Scientist: The target is an NADPH-dependent FMN reductase domain-containing protein from Gluconacetobacter tumulisoli: MASSLPITRTSARGGFPEPVAQLRQKIATADGVLIATPEYNYSFSGILKNAIDWVSRPPDQPFKDKPVAIMGASASLFGTVRAQMHLRQVFVYLDAKLLQRPEIIVPDASHKFDAEGHLTDAATRDLLRTWLVAFEQWIRRLTP

The starting design is a 64-residue minibinder: MELVIIVERPDDPSLSIIETDPFTDEQQDILKELLQAIAYGVIPEVRKEITFKNGKVLEPIKIR

Structure prediction before any mutation:
């Protein structure tokens, strides 16, 4: 008499839960990754850290050598700068290729968007234009 | 060129994942007005979908 319990395997690919496996694959095939972060308790969120931790589990974690850029905005005078510094440290360990300049740290952000959500601050718009060009150039420099 | 954009949604603790080509159309409207003011946290009354021309938005991802 056969008496095994049927154990339905999860739909995980490579032993990862499906959401993680999907995100790992998308990052692995991407030419670059942009991360927009809020700032909570002087750092980036636990949700973002948990996602990074899962995606970066060995083997073949996809952040290694990946062009990455970080951005954030907040109503405070800090504009997510502390969160971004913490996040950069994580990517140092993961051997990601962070775009170092310019930095997109948008302080006092509630005064820089209108009621319809348009970015009205000219200096911030100019910085973003520069940054988008810089990130594309960064990706091309790192892609053979 | 394929980009993956990760933006957290503070009011629905999940990640929005956006796949897109490199930027076009005024650098996709100044990167969708700084990814809708970092996913609604700066201007919580404005909740526009973050979409890019030729881009693909995945189902929000919750990782426990």
């Amino acid at each position: 008499m056969a008496s095994s319990l049927p154990i339905t395997r999860t739909s995980a690919r490579g032993g990862f839960p499906e959401p993680v496996a999907q995100l790992r694959q998308k990052i692995a095939t991407a030419d670059g990754v942009l991360i927009a972060t809020p700032e909570y308790n002087y750092s980036f969120s636990g949700i973002l850290k948990n996602a990074i931790d899962w995606v970066s589990r060995p083997p073949d974690q996809p952040f290694k050598d990946k062009p990455v850029a970080i951005m954030g905005a907040s109503a405070s005078l800090f504009g997510t700068v502390r969160a971004q510094m913490h996040l950069r440290q994580v990517f140092v360990y993961l051997d990601a290729k962070l775009l170092q300049r310019p930095e997109i740290i948008v302080p006092d952000a509630s005064h820089k968007f209108d009621a319809e959500g348009h970015l009205t601050d000219a200096a911030t718009r100019d910085l973003l234009r520069t940054w988008l060009v810089a990130f594309e150039q960064w990706i091309r420099r790192l892609t053979p | 060129m394929e980009l993956v954009i990760i933006v957290e949604r503070p009011d629905d603790p999940s990640l929005s994942i956006i796949e897109t080509d490199p930027f076009t159309d005024e650098q996709q409207d100044i990167l969708k007005e700084l990814l809708q003011a970092i996913a609604y946290g700066v201007i919580p009354e404005v909740r526009k979908e973050i979409t890019f021309k030729n881009g693909k938005v995945l189902e929000p991802i919750k990782i426990r």

Where does it sit?

Colleague: The structures are predicted, and every binding outcome is computed from them rather than measured. The binder's first strand pairs with the target strand running from Gly32 to Ala36. Its second strand meets target Leu23, Lys26 and Ile47, while a long loop covers a hydrophobic surface including target Met71, Phe113, Leu128 and Leu132.

Scientist: The first round is V4R+F23W+I63V. Binder Val4, in the first strand, touches target Lys26 and Ala30; in the loops, Phe23 touches target Leu34 and Leu132, and Ile63 target Val20, Ala51 and Trp54. Hypothetically, would binding get worse or better?

Colleague: Neither, by prediction, so the starting design stays. Arg4 keeps the strand pairing and adds hydrogen bonds to target Lys26 and Thr29. Trp23 keeps the same partners, while Val63 loses target Val20.

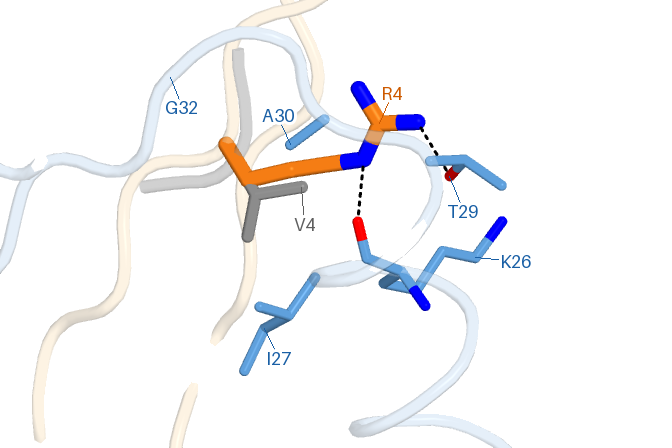
V4R near target Lys26, Thr29 and Ala30, with the old side chain gray, the new one orange and target residues blue. Throughout, dashed lines are the polar contacts of just the one model drawn; the discussion ignores those that don't recur across predictions.

Scientist: I'm considering ordering I6F+Q27V+I30W. Strand residue Ile6 rests against target Val33 and Ile35; loop residues Gln27 and Ile30 meet the target helix spanning Arg125 to Leu132. Does it bind better or worse?

Colleague: Far worse, the prediction says. No reliable binding arrangement emerges. The larger aromatic rings may crowd the interface, but no single substitution can be blamed.

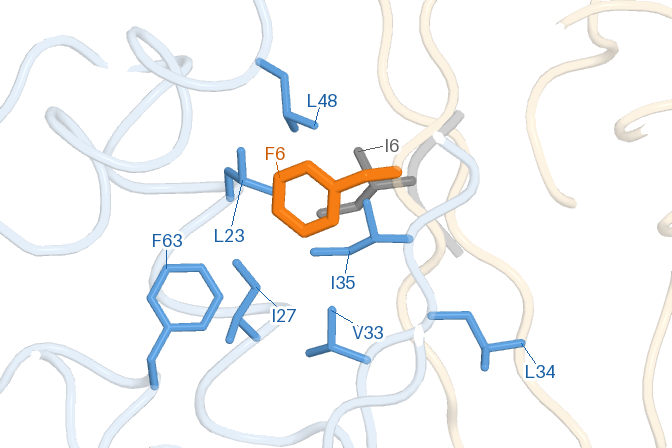
I6F among target Ile27, Val33, Ile35 and Leu48.

Scientist: Binder Glu8 ends the first strand, touching target Pro38 and hydrogen-bonding to Ser45. Leu15, in the second strand, meets target Ile47. Tell me if E8T+L15I+F23D, which also removes the ring beside target Leu132, compromises binding.

Colleague: No, predicted binding is intact. Thr8 switches to target Leu48, Ile15 adds target Ala51, and Asp23 makes no lasting contact. Gains and losses may balance.

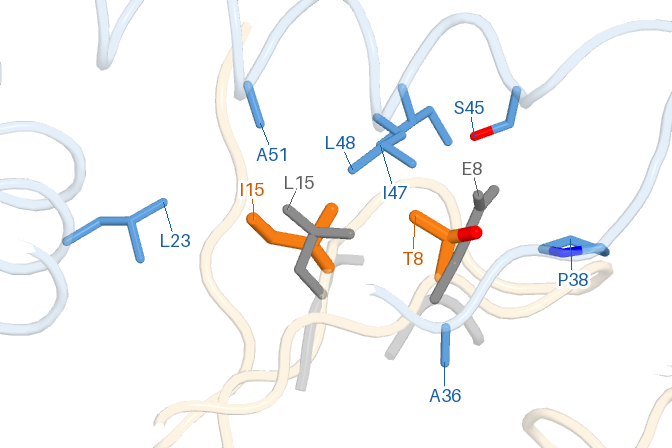
E8T and L15I near target Ser45, Ile47, Leu48 and Ala51.

Scientist: Binder Ile30 lies against target Arg125, Leu128 and Arg129. Is binding preserved with I30K?

Colleague: No, it's predicted to be reduced. Lys30 loses those contacts and the binder shifts. A positive charge probably sits poorly between two arginines, where isoleucine offers hydrophobic packing.

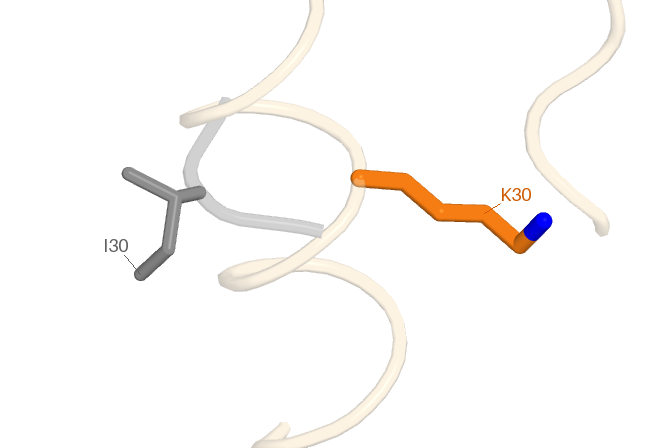
I30K, with the old binder laid onto the new pose.

Scientist: Binder Glu2 pairs with target Asp31 through the backbone, Glu8 bonds to target Ser45, and loop residue Glu33 meets target His118 and the Leu119 backbone. Predict the effect of E2F+E8Y+E33L on complex formation.

Colleague: It's predicted to be strongly disfavoured, with no trustworthy placement of the binder. Leucine cannot make side-chain hydrogen bonds and tyrosine may be too bulky, but there are no contacts to check either idea against.

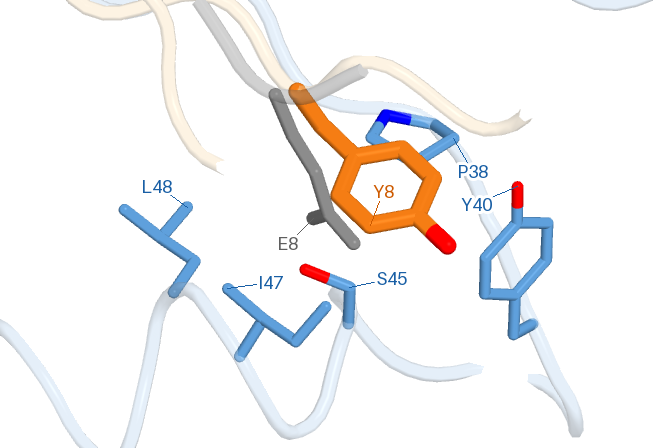
E8Y near target Pro38, Tyr40 and Ser45.

Scientist: E2D+V4A+I5L alters the first strand, where Glu2 meets target Asp31, Val4 target Lys26 and Ala30, and Ile5 target Leu34. Does it bind less or more avidly?

Colleague: About equally avidly, as modelled. Asp2 brings a like charge near target Asp31 and Ala4 loses its packing, while Leu5 still meets target Leu34. The backbone hydrogen bonds survive, which probably explains the tolerance.

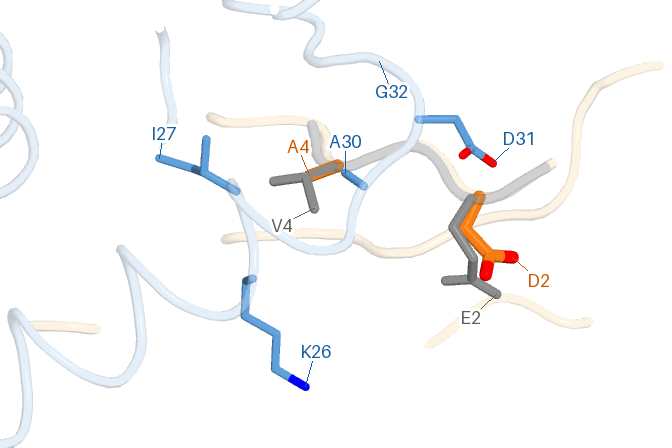
V4A and E2D beside target Lys26, Ala30 and Asp31.

Scientist: Ile17, in the binder's second strand, touches target Leu23. Would I17M make binding worse or better?

Colleague: Neither is expected. Met17 keeps target Leu23 and also reaches Lys26, so a flexible hydrophobic chain seems an adequate replacement without being an advantage.

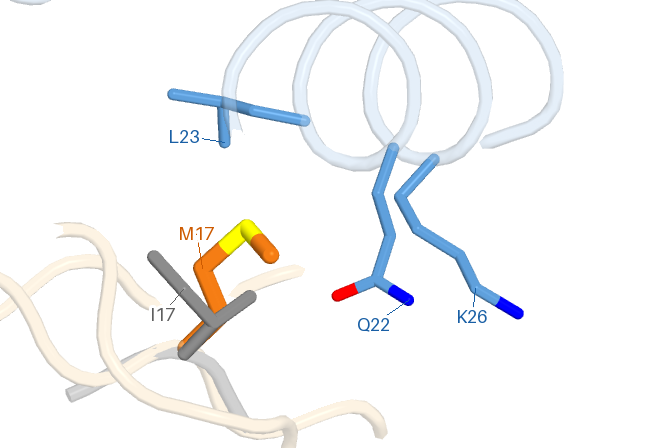
I17M beside target Gln22, Leu23 and Lys26.

Scientist: What about ordering I6M+E19Q+E33D? Binder Ile6 touches target Val33 and Ile35, second-strand Glu19 forms a salt bridge with target Lys26, and Glu33 bonds to target Leu119.

Colleague: Predicted binding is about the same, so the start remains the best design so far. Met6 and Asp33 preserve the old contacts, while Gln19 disengages. The salt bridge looks dispensable here.

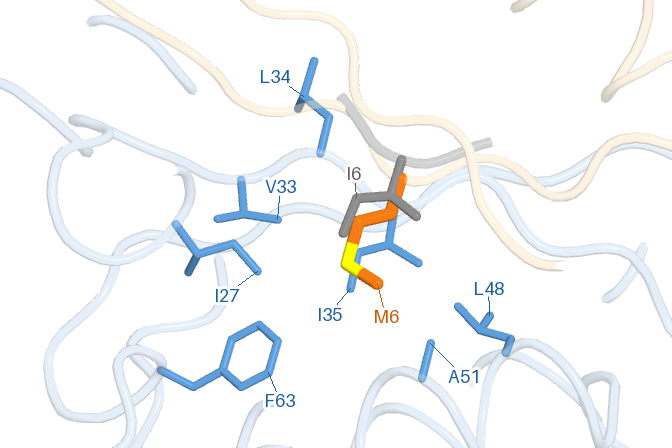
I6M among target Val33, Ile35 and Leu48.

Scientist: In the binder's loops, Asp21 has no lasting partner, Leu34 touches target Met71, Val106, Phe113 and Leu128, and Leu43 touches target Phe113. Tell me if D21S+L34I+I43L compromises binding, with that Phe113 contact belonging to the original Ile43.

Colleague: It doesn't; it strengthens predicted binding, and all three substitutions are carried forward. Ser21 stays unengaged, Ile34 keeps its partners except target Val106, and Leu43 retains target Phe113. These contacts don't explain the gain or show which substitution matters.

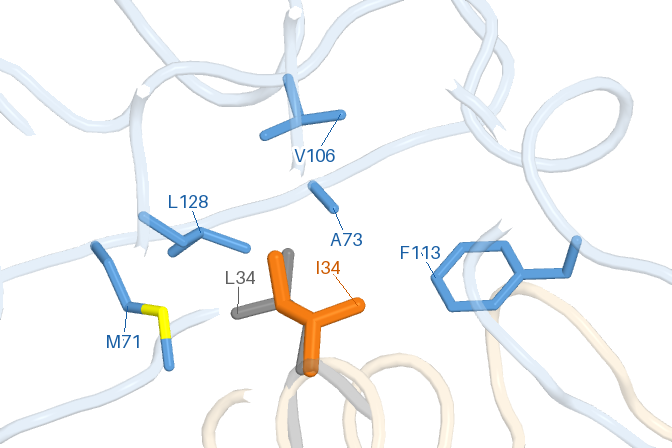
L34I among target Met71, Val106, Phe113 and Leu128.

Scientist: On that new background, binder Glu2 pairs with target Asp31, loop residue Leu35 grazes target Leu34, Ala36 and Met71, and Ile63 meets target Val20, Asn50, Ala51 and Trp54. Is binding preserved with E2A+L35A+I63V?

Colleague: No, computed binding is reduced. Ala2 keeps the backbone bonds, Ala35 remains marginal, and Val63 comes away. Lost hydrophobic bulk may be responsible, though I63V is tolerated in the first round's combination.

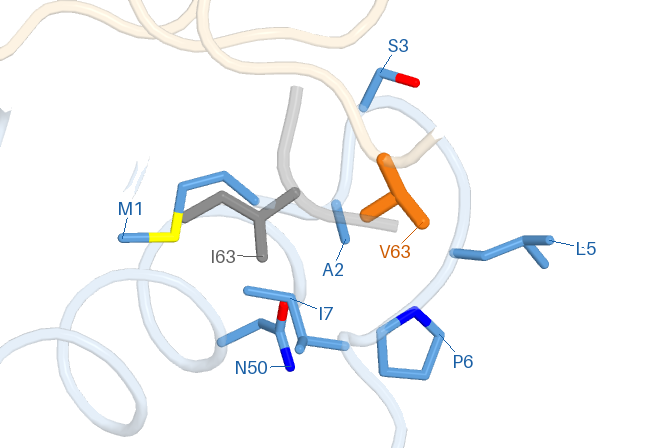
I63V near target Leu5, Pro6, Ile7 and Asn50.

Scientist: Binder Ile6 contacts target Val33 and Ile35 while its backbone pairs with target Leu34 and Ala36. What does I6V do to complex formation?

Colleague: It's predicted to leave it essentially unaffected. Val6 gives up the side-chain contacts but keeps the pairing, suggesting that the backbone matters more here.

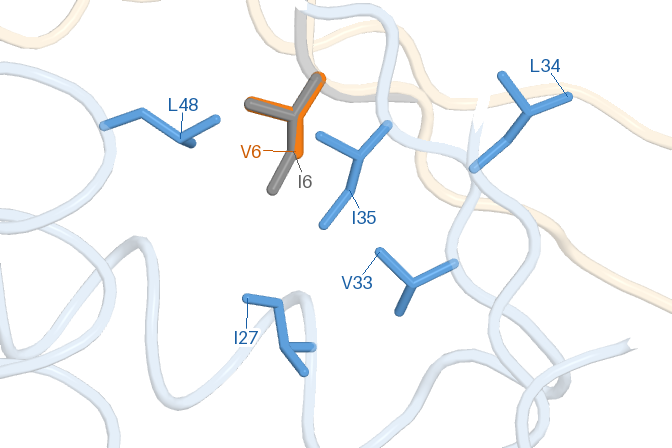
I6V beside target Val33, Leu34 and Ile35.

Scientist: Binder Glu2 pairs with target Asp31, neighbouring Leu3 touches target Gly32 and Phe135, and loop residue Pro22 brushes target Glu136. Does E2F+L3H+P22N bind less or more avidly than the best design so far?

Colleague: About equally, by prediction. Phe2 pairs with target Asp31 and Gly32, His3 retains target Phe135, and Asn22 has no stable partner. This suggests E2F alone doesn't account for the earlier loss with E2F+E8Y+E33L.

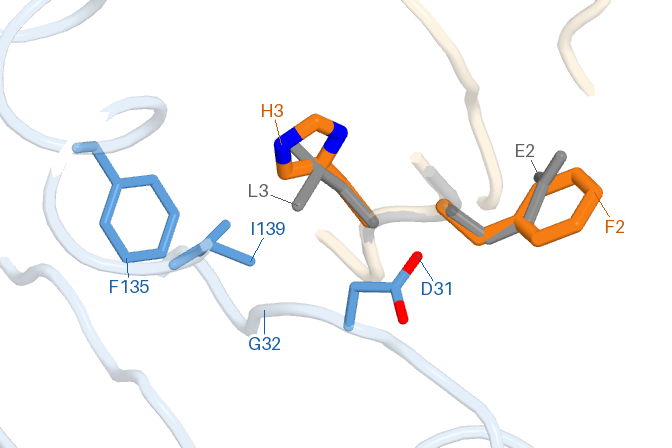
E2F and L3H near target Asp31, Gly32 and Phe135.

Scientist: Binder Ile5 touches target Leu34; in the loops, Val46 touches target Glu116 and Gly117, and Ile61 target Leu23. Would I5V+V46F+I61T be worse or better?

Colleague: Worse, as modelled. Val5 and Phe46 keep their partners, but Thr61 only skims target Pro19, and binder Ile63 loses its hydrogen bond to target Asn50. A more polar tail may hold less well, although that substitution isn't isolated.

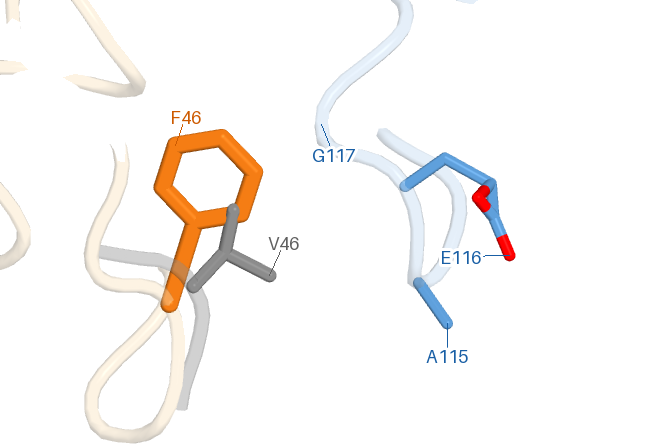
V46F beside target Ala115, Glu116 and Gly117.

Scientist: Suppose I order I5Y+V7Q+K48S. Strand residues Ile5 and Val7 lie on target Leu34 and Ala36, and loop residue Lys48 hydrogen-bonds to the target's Glu116 backbone. Better or worse?

Colleague: Worse; predicted binding drops. Tyr5 and Gln7 keep those neighbours, but Ser48 loses the bond. Either its shorter reach or the added polarity against a hydrophobic target strand could contribute.

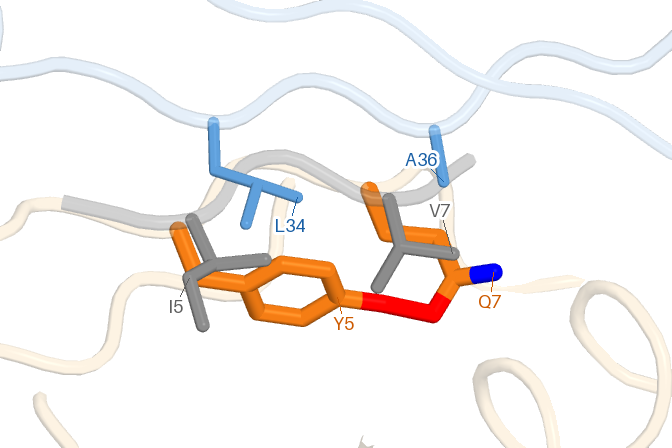
I5Y and V7Q against target Leu34 and Ala36.

Scientist: Binder Ile34 sits among target Met71, Phe113 and Leu128. Does I34M compromise binding?

Colleague: No, binding is expected to stay intact. Met34 touches the same residues, so this patch seems to accept differently shaped aliphatic side chains. Ile34 stays.

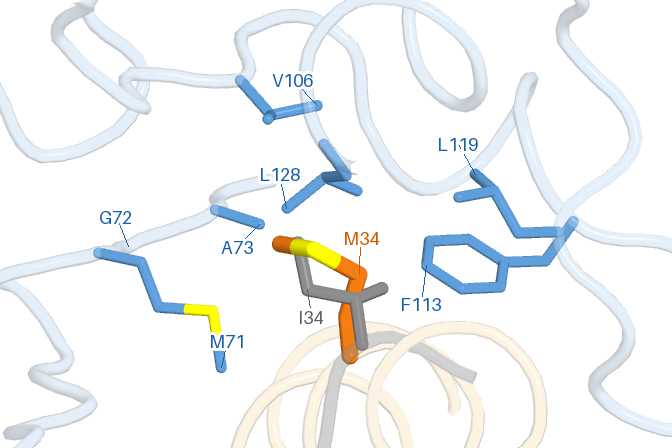
I34M among target Met71, Phe113 and Leu128.

Scientist: Binder Phe23 touches target Leu132. Glu33 meets target His118 and Leu119 and now forms a salt bridge with Arg125, while loop residue Leu58 rests on target Lys26. Is binding preserved with F23Y+E33K+L58R?

Colleague: No, it's reduced in the prediction, and the binder shifts. Tyr23 gains hydrogen bonds to the backbone of target Leu132 and Glu136, but Lys33 disengages and Arg58 sits near target Lys26. Repulsion between positive charges plausibly outweighs the new bonds.

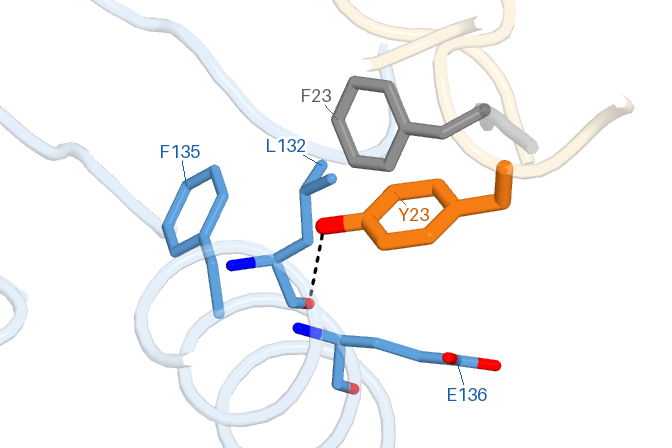
F23Y near target Leu132, Phe135 and Glu136.

Scientist: Binder Glu19 has that salt bridge to target Lys26. Predict the effect of E19Q alone.

Colleague: Complex formation is predicted to be about unchanged. Gln19 still leans on the lysine without the charge pair, which may be worth little because water competes for both partners.

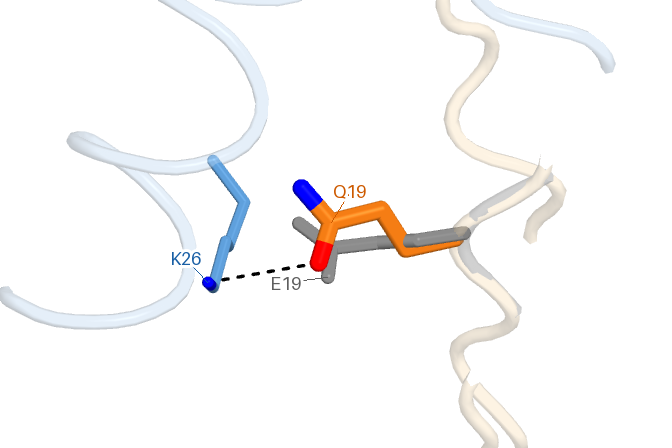
E19Q beside target Lys26.

Scientist: Binder Glu8 touches target Pro38 and hydrogen-bonds to Ser45. Does E8D bind less or more avidly?

Colleague: Far more avidly, by prediction, and it becomes the best design so far. Asp8 keeps both contacts and adds a backbone hydrogen bond with target Ala36. The shorter side chain probably lets the strand pair further while still reaching the serine. The binder's tail also adjusts, with Ile61 gaining target Pro19 and Val20, and Ile63 losing target Trp54 and its bond to Asn50.

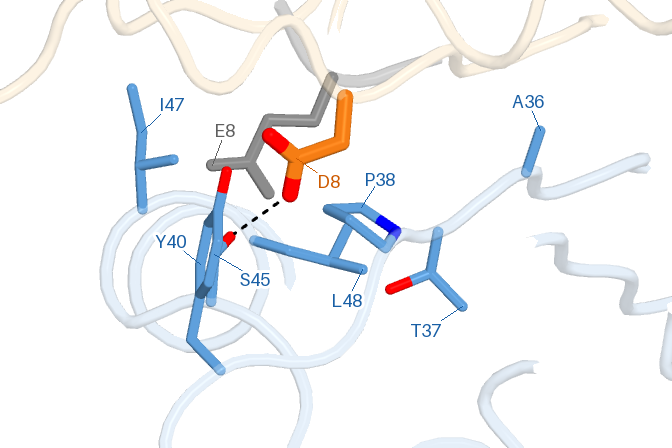
E8D near target Ala36, Pro38 and Ser45.

Scientist: With Asp8 in place, binder Leu15 touches target Ile47 and Leu48, while Glu19 and Leu58 meet target Lys26. Would L15M+E19Y+L58I make binding worse or better?

Colleague: Far worse, as computed. Ile58 retains the lysine contact, but Met15 and Tyr19 both lose hold of the target. The second strand may be seated less well, though the individual effects can't be separated.

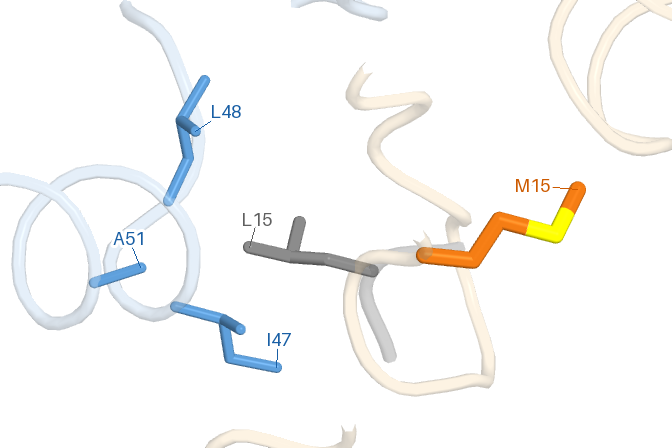
L15M near target Ile47, Leu48 and Ala51.

Scientist: Which design is best overall?

Colleague: The one carrying E8D+D21S+L34I+I43L, predicted to bind far better than the start, with a confidently modelled interface: MELVIIVDRPDDPSLSIIETSPFTDEQQDILKEILQAIAYGVLPEVRKEITFKNGKVLEPIKIR

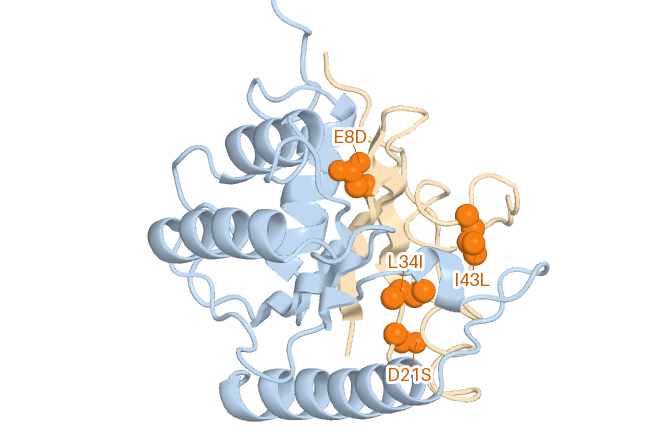
The final complex, with the target pale blue, the binder pale orange and the side chains changed by E8D+D21S+L34I+I43L as orange spheres.

Scientist: So what does this target want from a binder?

Colleague: The predictions favour a strand paired along target Asp31 to Ala36, ending in an aspartate at binder position 8 that reaches target Ser45. Binder positions 2 to 4 tolerate varied side chains, and position 6 accepts isoleucine, methionine or valine.

They also favour aliphatic side chains on the hydrophobic patches: binder Ile30 against target Leu128, Ile34 and Leu43 around target Phe113, Leu15 against target Ile47 and Leu48, and Ile61 and Ile63 near target Val20. Binder Ser21, Ile34 and Leu43 are supported as a set. An acidic residue at binder position 33 holds the target's Leu119 backbone, whereas the charge at position 19 is optional.

The clearest thing to avoid is lysine at binder position 30, beside the target's arginines. With less certainty, because the substitutions come in groups, the predictions also discourage positive charge at 33 and 58, aromatic rings at 6, 8 and 30, and polar replacements at 7 and 61.